# A helical minibinder on flagellar FliJ

The starting design is a 63-residue minibinder that lays two helices against a helical face of its target, the flagellar protein FliJ from Celerinatantimonas.

Target sequence: MAINALMILCEQLKKQEQQAVAEFSQARQQLASFEHQLRQLEDYRHNYMLQAMERGSDGMLAAGFHQYQSFIQTIEKAETEQQQSVVQLRTNVERKRQIWLDLANRHKALEQLIERQRQQKAQKQARAEQKLLDEYASMQFVRQSLFPD

Starting design: MEKDPFIAIALIIIRELKRQIKNPKTAKVFEKLIKKLEQQIKELAEAGDPAAKVAYREILAEQ

Structure prediction before any mutation:
């Protein structure tokens, strides 16, 4: 494959890698936001429990206990739903990470192939140039030998 | 001493959740939780709980 075609493919892989890392970064930011919201829900539930227990030290009526259970269960359900979303987002982040790493590895491998071909071309060019210089020096030596002075 | 602190605490949480919502699309879990807590207070008010009636009037006035 001609080196120009390899360089076009390498540029296409670079663009795909850049898009993949952007998608990975966006997925990480979304996960961080959902994890923060889960911690906020946990804090609201915990604060509800502390305030309810403080008031419960004065005696808890059966009707008050039902209201406590109802509201705490509602908050707990929101936590459970958010935790399920966090699990799904963690899986998506890992999937996007693997896509990015695969493209990064392919891009790096192609860069290494192009560099090897450039080095091989440069070595062939340097050998050919040295051969021409040696041939020119040999011609000047023969000429000097035939036409002294 | 307040006779129904659990409704008062739930209303405080509703208000705090509403303050945290700047964009409903990015805080769907908070919006859903607010609606469920408000519905629970509404149902208690319809059943005659005096504290729930007061709390639900405050919820409606703040919309």
């Amino acid at each position: 494959m001609a080196i120009n075609a390899l360089m076009i493919l390498c540029e296409q892989l670079k663009k795909q890698e850049q898009q993949a890392v952007a998608e990975f970064s966006q997925a990480r930011q979304q996960l961080a936001s959902f994890e923060h919201q889960l911690r906020q829900l946990e804090d609201y539930r915990h604060n509800y429990m502390l305030q309810a227990m403080e008031r419960g030290s004065d005696g808890m009526l059966a009707a008050g206990f039902h209201q406590y259970q109802s509201f705490i269960q509602t908050i707990e359900k929101a936590e459970t739903e958010q935790q399920q979303s966090v699990v799904q987002l963690r899986t998506n982040v890992e999937r996007k990470r693997q896509i990015w790493l695969d493209l990064a590895n392919r891009h790096k491998a192609l860069e290494q192939l192009i560099e090897r071909q450039r080095q091989q071309k440069a070595q062939k060019q340097a050998r050919a140039e040295q051969k021409l210089l040696d041939e020119y020096a040999s011609m000047q030596f023969v000429r000097q030998s035939l036409f002294p002075d | 001493m307040e006779k129904d602190p659990f409704i008062a605490i739930a209303l405080i949480i509703i208000r705090e959740l509403k303050r945290q919502i700047k964009n409903p699309k990015t805080a769907k879990v908070f919006e859903k939780l607010i609606k469920k807590l408000e519905q629970q207070i509404k149902e208690l008010a319809e059943a005659g709980d005096p504290a729930a009636k007061v709390a639900y009037r405050e919820i409606l006035a703040e919309q």

The binder's first helix runs along target Y44, Y48 and A52. Its second covers target L41 and the stretch from F71 to Q82, and both helices meet target F71. All structures and outcomes here come from computer prediction, with no laboratory measurement behind them. Each variant is built on the current lead, initially the starting design, and compared with it.

## The start of the second helix

The first variant combines V29->E and F30->Y. Binder V29 rests on target L41, A78 and Q82, and F30 on target Q37, Q40 and L41. The variant is predicted to bind far worse. It has no reliable pose; polar groups may suit this sheltered patch poorly, but the swaps cannot be judged separately.

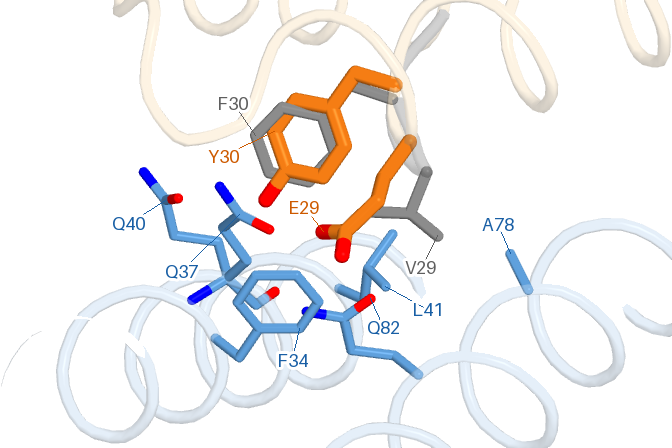
V29->E and F30->Y laid onto the earlier pose near target Q37, L41, A78 and Q82, with old side chains gray, new ones orange and target residues blue. The close-ups each come from a single predicted structure, whose polar contacts are dashed; the discussion ignores those that don't recur across predictions.

Next, F30->L accompanies L33->T, replacing the same ring and a leucine that lies against target T74, I75 and A78. Predicted binding is much worse. L30 loses target Q40 and T33 keeps only A78, so the smaller pair probably leaves the interface underfilled.

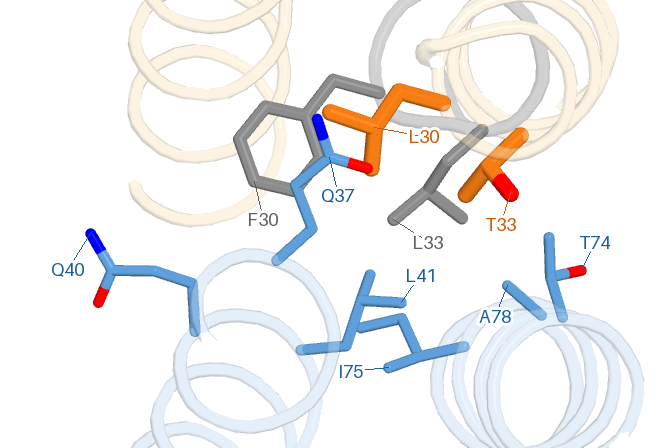
F30->L and L33->T with target Q37, Q40, L41, T74, I75 and A78.

## The edges of the interface

Q20->E alters a binder glutamine that hydrogen-bonds to target Q40. Predicted binding is about the same, and the lead stays. Glutamate keeps the bond, suggesting that either side chain can serve here.

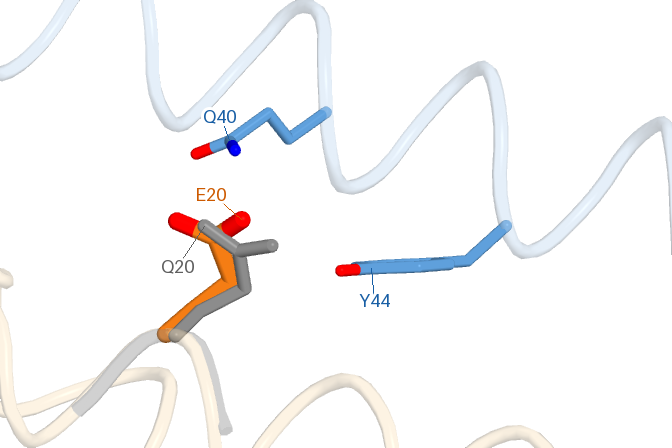
Q20->E beside target Q40 and Y44.

P5->I replaces a proline resting on target R55, while F30->Y again changes the ring against target Q37, Q40 and L41. This pair is predicted to bind far worse. No dependable pose emerges, and the share due to P5->I is unknown.

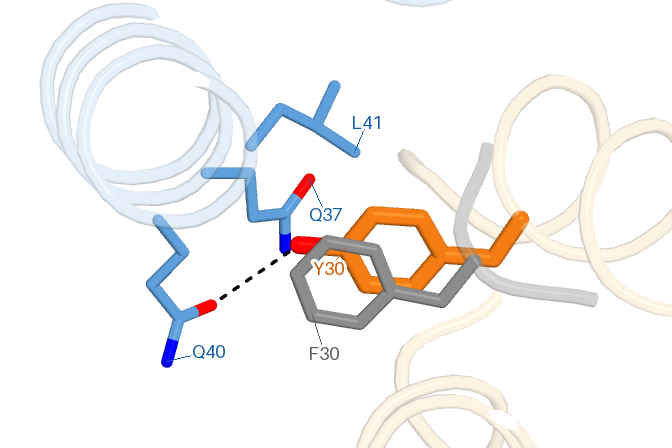
F30->Y with target Q37, Q40 and L41.

E2->I and K36->H come together. Binder E2 has no lasting target contact, while K36 touches target T74 and sits near the like charge of K77. The variant is predicted to bind worse. H36 keeps T74 and avoids the charge pairing, but binder D4 loses its hydrogen bond to target Q67 and V29 leaves L41. Removing an apparent repulsion does not guarantee a gain.

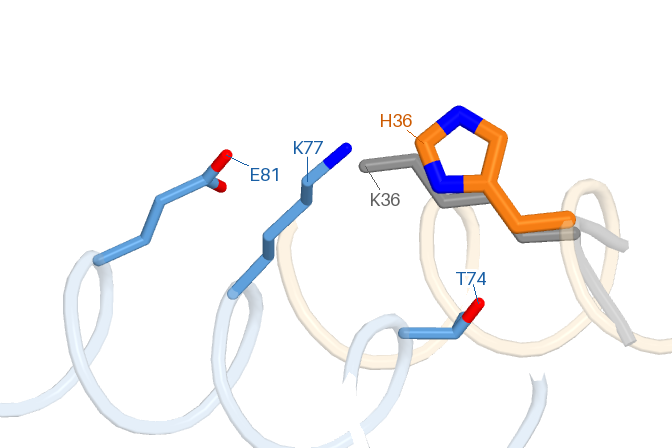
K36->H near target T74, K77 and E81.

D4->F replaces the aspartate bonded to target Q67, and V29->Y the valine against target L41, A78 and Q82. The prediction is for much worse binding. The pose is uncertain; tyrosine may crowd the valine's site, though either swap could be responsible.

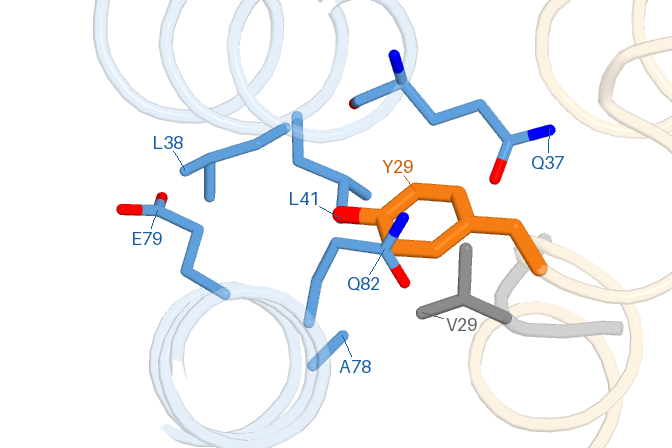
V29->Y laid onto the earlier pose among target L41, A78 and Q82.

## Around the target's aromatic side chains

L17->A shortens a binder leucine that leans on target Y44. On its own, it is predicted to bind far worse. Alanine only grazes the ring, which suggests that covering Y44 takes a longer nonpolar side chain.

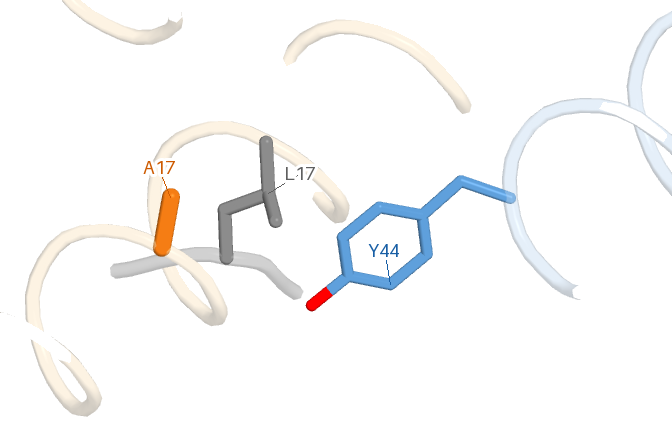
L17->A opposite target Y44.

I41->P changes a second-helix residue in contact with target F71. Predicted binding becomes far worse. No trustworthy pose remains, plausibly because proline lacks the backbone NH a helix needs and distorts this segment.

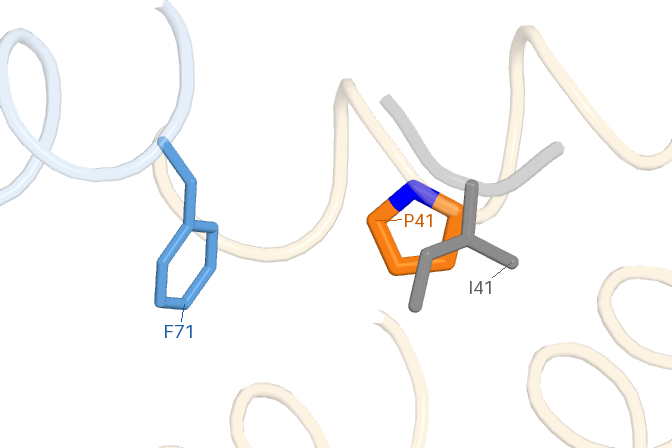
I41->P beside target F71.

In L37->I, a binder leucine nestled against target F71 and T74 becomes its isomer. This variant is predicted to bind much worse. Without a convincing pose, no contacts explain why, but isoleucine branches closer to the backbone and may fit poorly.

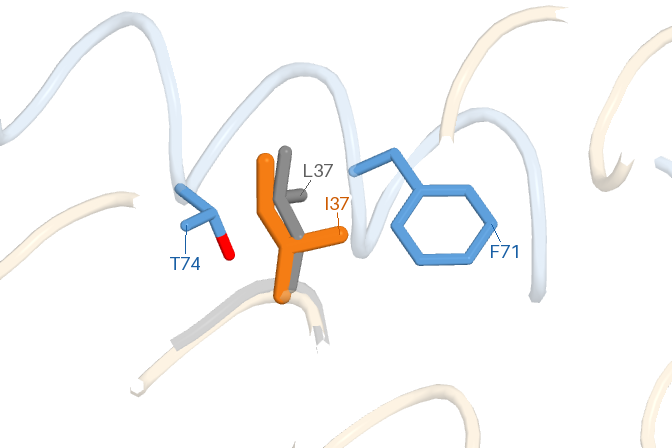
L37->I with target F71 and T74.

I9->F changes the first-helix isoleucine lying on target Y48, Q51 and A52. The variant is predicted to bind better and becomes the current lead. F9 keeps Y48 and Q51 and trades A52 for N47. Its broad ring probably covers the surface beside Y48 more fully.

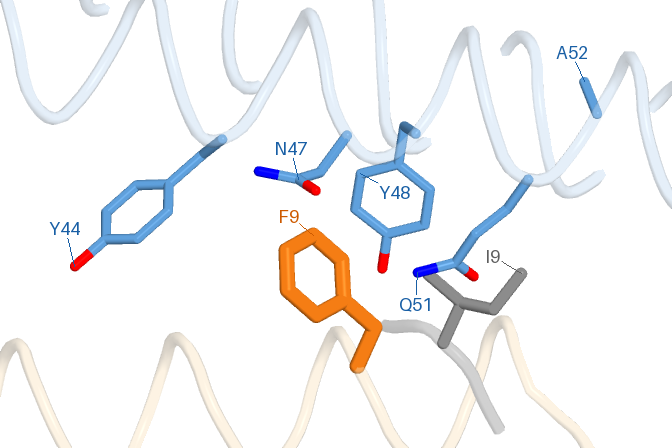
I9->F among target Y44, N47, Y48, Q51 and A52.

## Along the second helix

F30->Y now appears alone, at a ring that touches target Q37 and L41 in the current lead. It is predicted to bind far worse. Tyrosine keeps those contacts and even hydrogen-bonds to target Q40, so the contacts do not explain the loss. Burying a hydroxyl at the ring's tip may cost more than the bond repays, which could also have hurt the earlier pairs containing this swap.

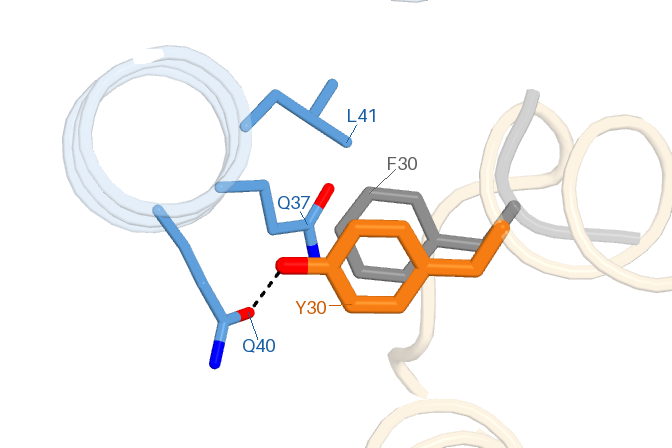
F30->Y against target Q37, Q40 and L41.

Binder Q40->E alters a glutamine that lies on target F71 and hydrogen-bonds to S70, T74 and the S70 backbone. Predicted binding is worse. Glutamate retains everything but the backbone bond, probably because it lacks the amide NH2 that can donate to a carbonyl.

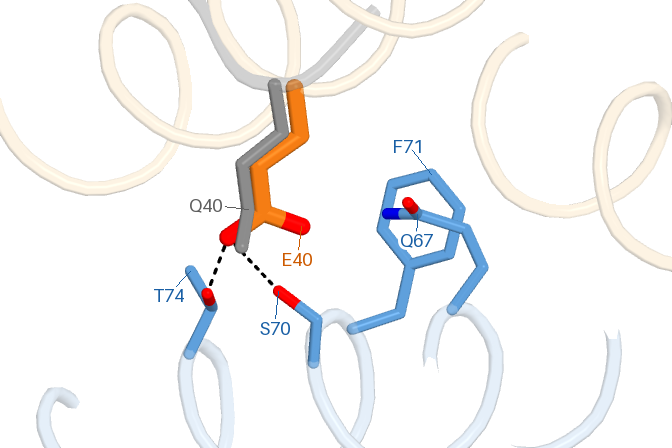
Binder Q40->E with target Q67, S70, F71 and T74.

F30->D and L33->Y replace the ring on target Q37 and L41 and the leucine on target T74, I75 and A78. Together they are predicted to bind much worse. D30 loses the ring's packing and sits near the like charge of target E81. Y33 leaves I75, reaches K77 and hydrogen-bonds to E81, apparently too little to make up for the lost nonpolar contact.

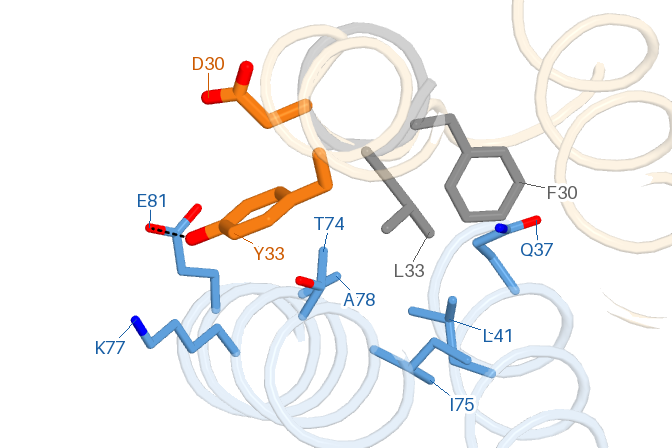
L33->Y and F30->D with target Q37, L41, T74, I75, K77, A78 and E81.

## Polar contacts and their neighbors

E16->D comes with E31->V. In the current lead, binder E16 only brushes target Q40 and Y44, and E31 has no consistent target contact. The pair is predicted to bind better, and both swaps are carried forward. D16 touches Y44 and hydrogen-bonds to it, while V31 remains off the interface. The shorter acid may be better placed for the tyrosine hydroxyl, but neither swap is tested alone.

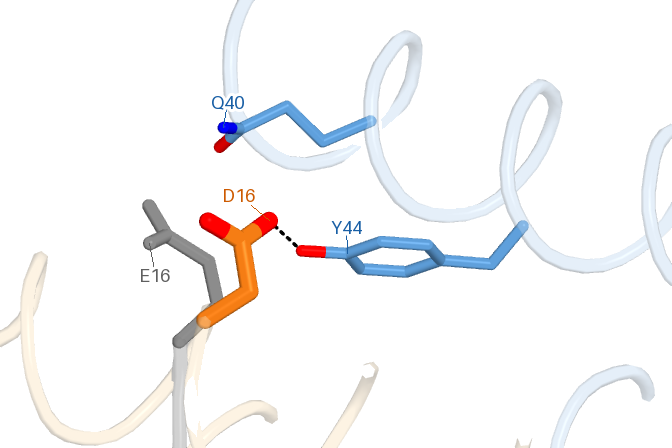
E16->D near target Q40 and Y44.

Binder Q40->F replaces the glutamine that rests on target F71 and bonds to S70 and T74. This variant is predicted to bind worse. The ring touches S70 and F71 but forms none of those hydrogen bonds. As with glutamate, the inference is that this site favors an amide.

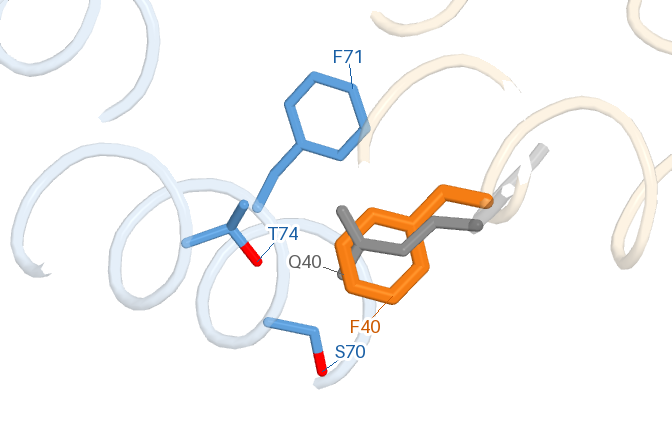
Binder Q40->F with target S70, F71 and T74.

F30->W enlarges the ring that now contacts target Q37, Q40 and L41. The variant is predicted to bind better and takes over as the current lead. Tryptophan preserves that packing and adds a hydrogen bond to the backbone of target Q37. Size is therefore unlikely to be tyrosine's problem: the indole seems to offer a wide nonpolar face with a better-placed donor.

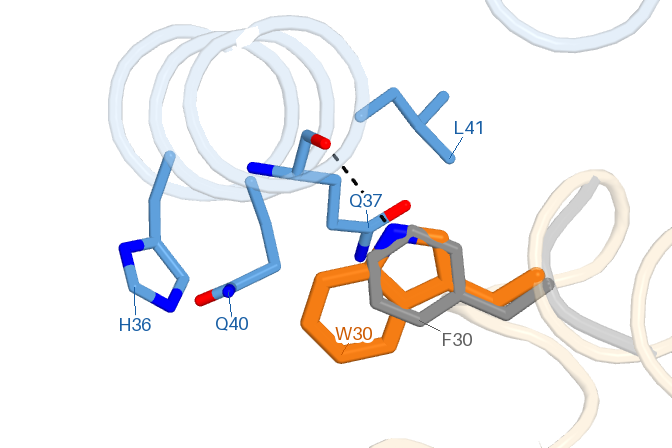
F30->W beside target H36, Q37, Q40 and L41.

## Small and aliphatic side chains

A10->L changes an alanine against target F71, and L33->Q the leucine on target T74, I75 and A78. Predicted binding is far worse. No reliable pose is found; leucine could crowd F71, glutamine could be too polar for its site, or both.

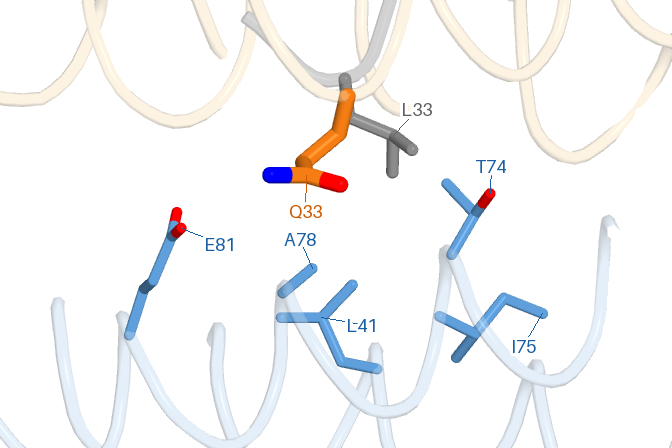
L33->Q among target L41, T74, I75, A78 and E81.

K3->N is paired with V29->L. Binder K3 makes no steady contact, while V29 now touches target A78, E81 and Q82. The variant is predicted to bind worse. L29 loses E81, and binder T26 and W30 lose their hydrogen bonds to target Q37. The longer side chain may displace its neighbors, although K3->N could contribute.

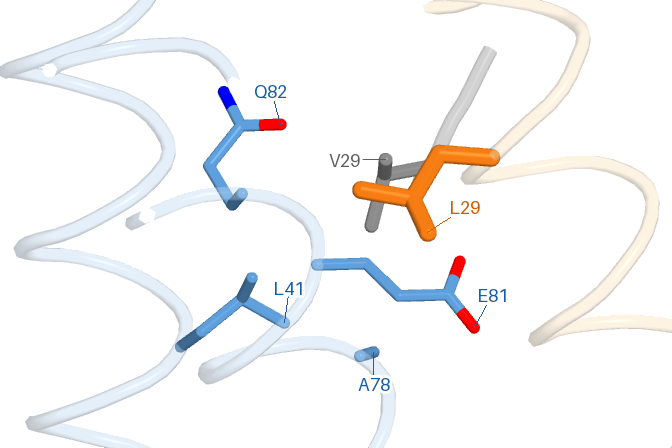
V29->L with target L41, A78, E81 and Q82.

## What this face of FliJ asks for

The best design carries I9->F, E16->D, F30->W and E31->V. It is predicted to bind far better than the start, with a confidently modelled interface.

Final design: MEKDPFIAFALIIIRDLKRQIKNPKTAKVWVKLIKKLEQQIKELAEAGDPAAKVAYREILAEQ

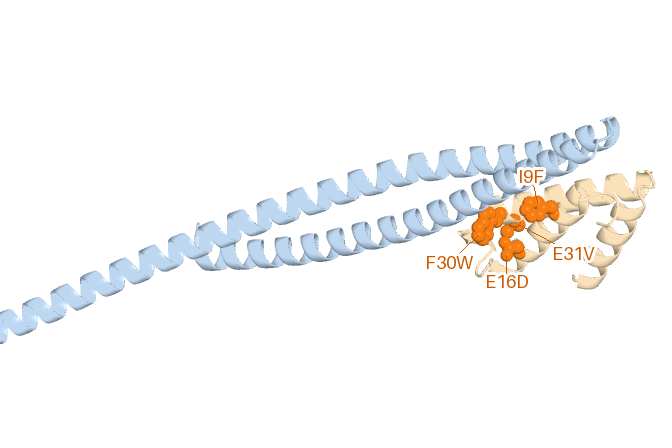
The final complex, with the target pale blue, the binder pale orange and the changed side chains as orange spheres.

On the binder's first helix, the predictions favor covering target Y44 and Y48, with phenylalanine at position 9 and leucine at 17. Aspartate at 16 bonds to Y44, though its support comes only together with valine at 31. Binder F6 and I13 also cover Y48 but are never varied, and position 20 accepts glutamine or glutamate.

On the second helix, they favor tryptophan at 30 against target Q37 and L41, leucine at 37 and isoleucine at 41 against target F71, and glutamine at 40 for target S70 and T74. Paired swaps give weaker grounds for keeping alanine at 10, valine at 29 and leucine at 33.

The predictions argue against tyrosine at 30, alanine at 17, isoleucine at 37, proline at 41, and glutamate or phenylalanine at 40. Overall, they favor closely fitted nonpolar side chains, with hydrogen bonds added where the packing stays intact.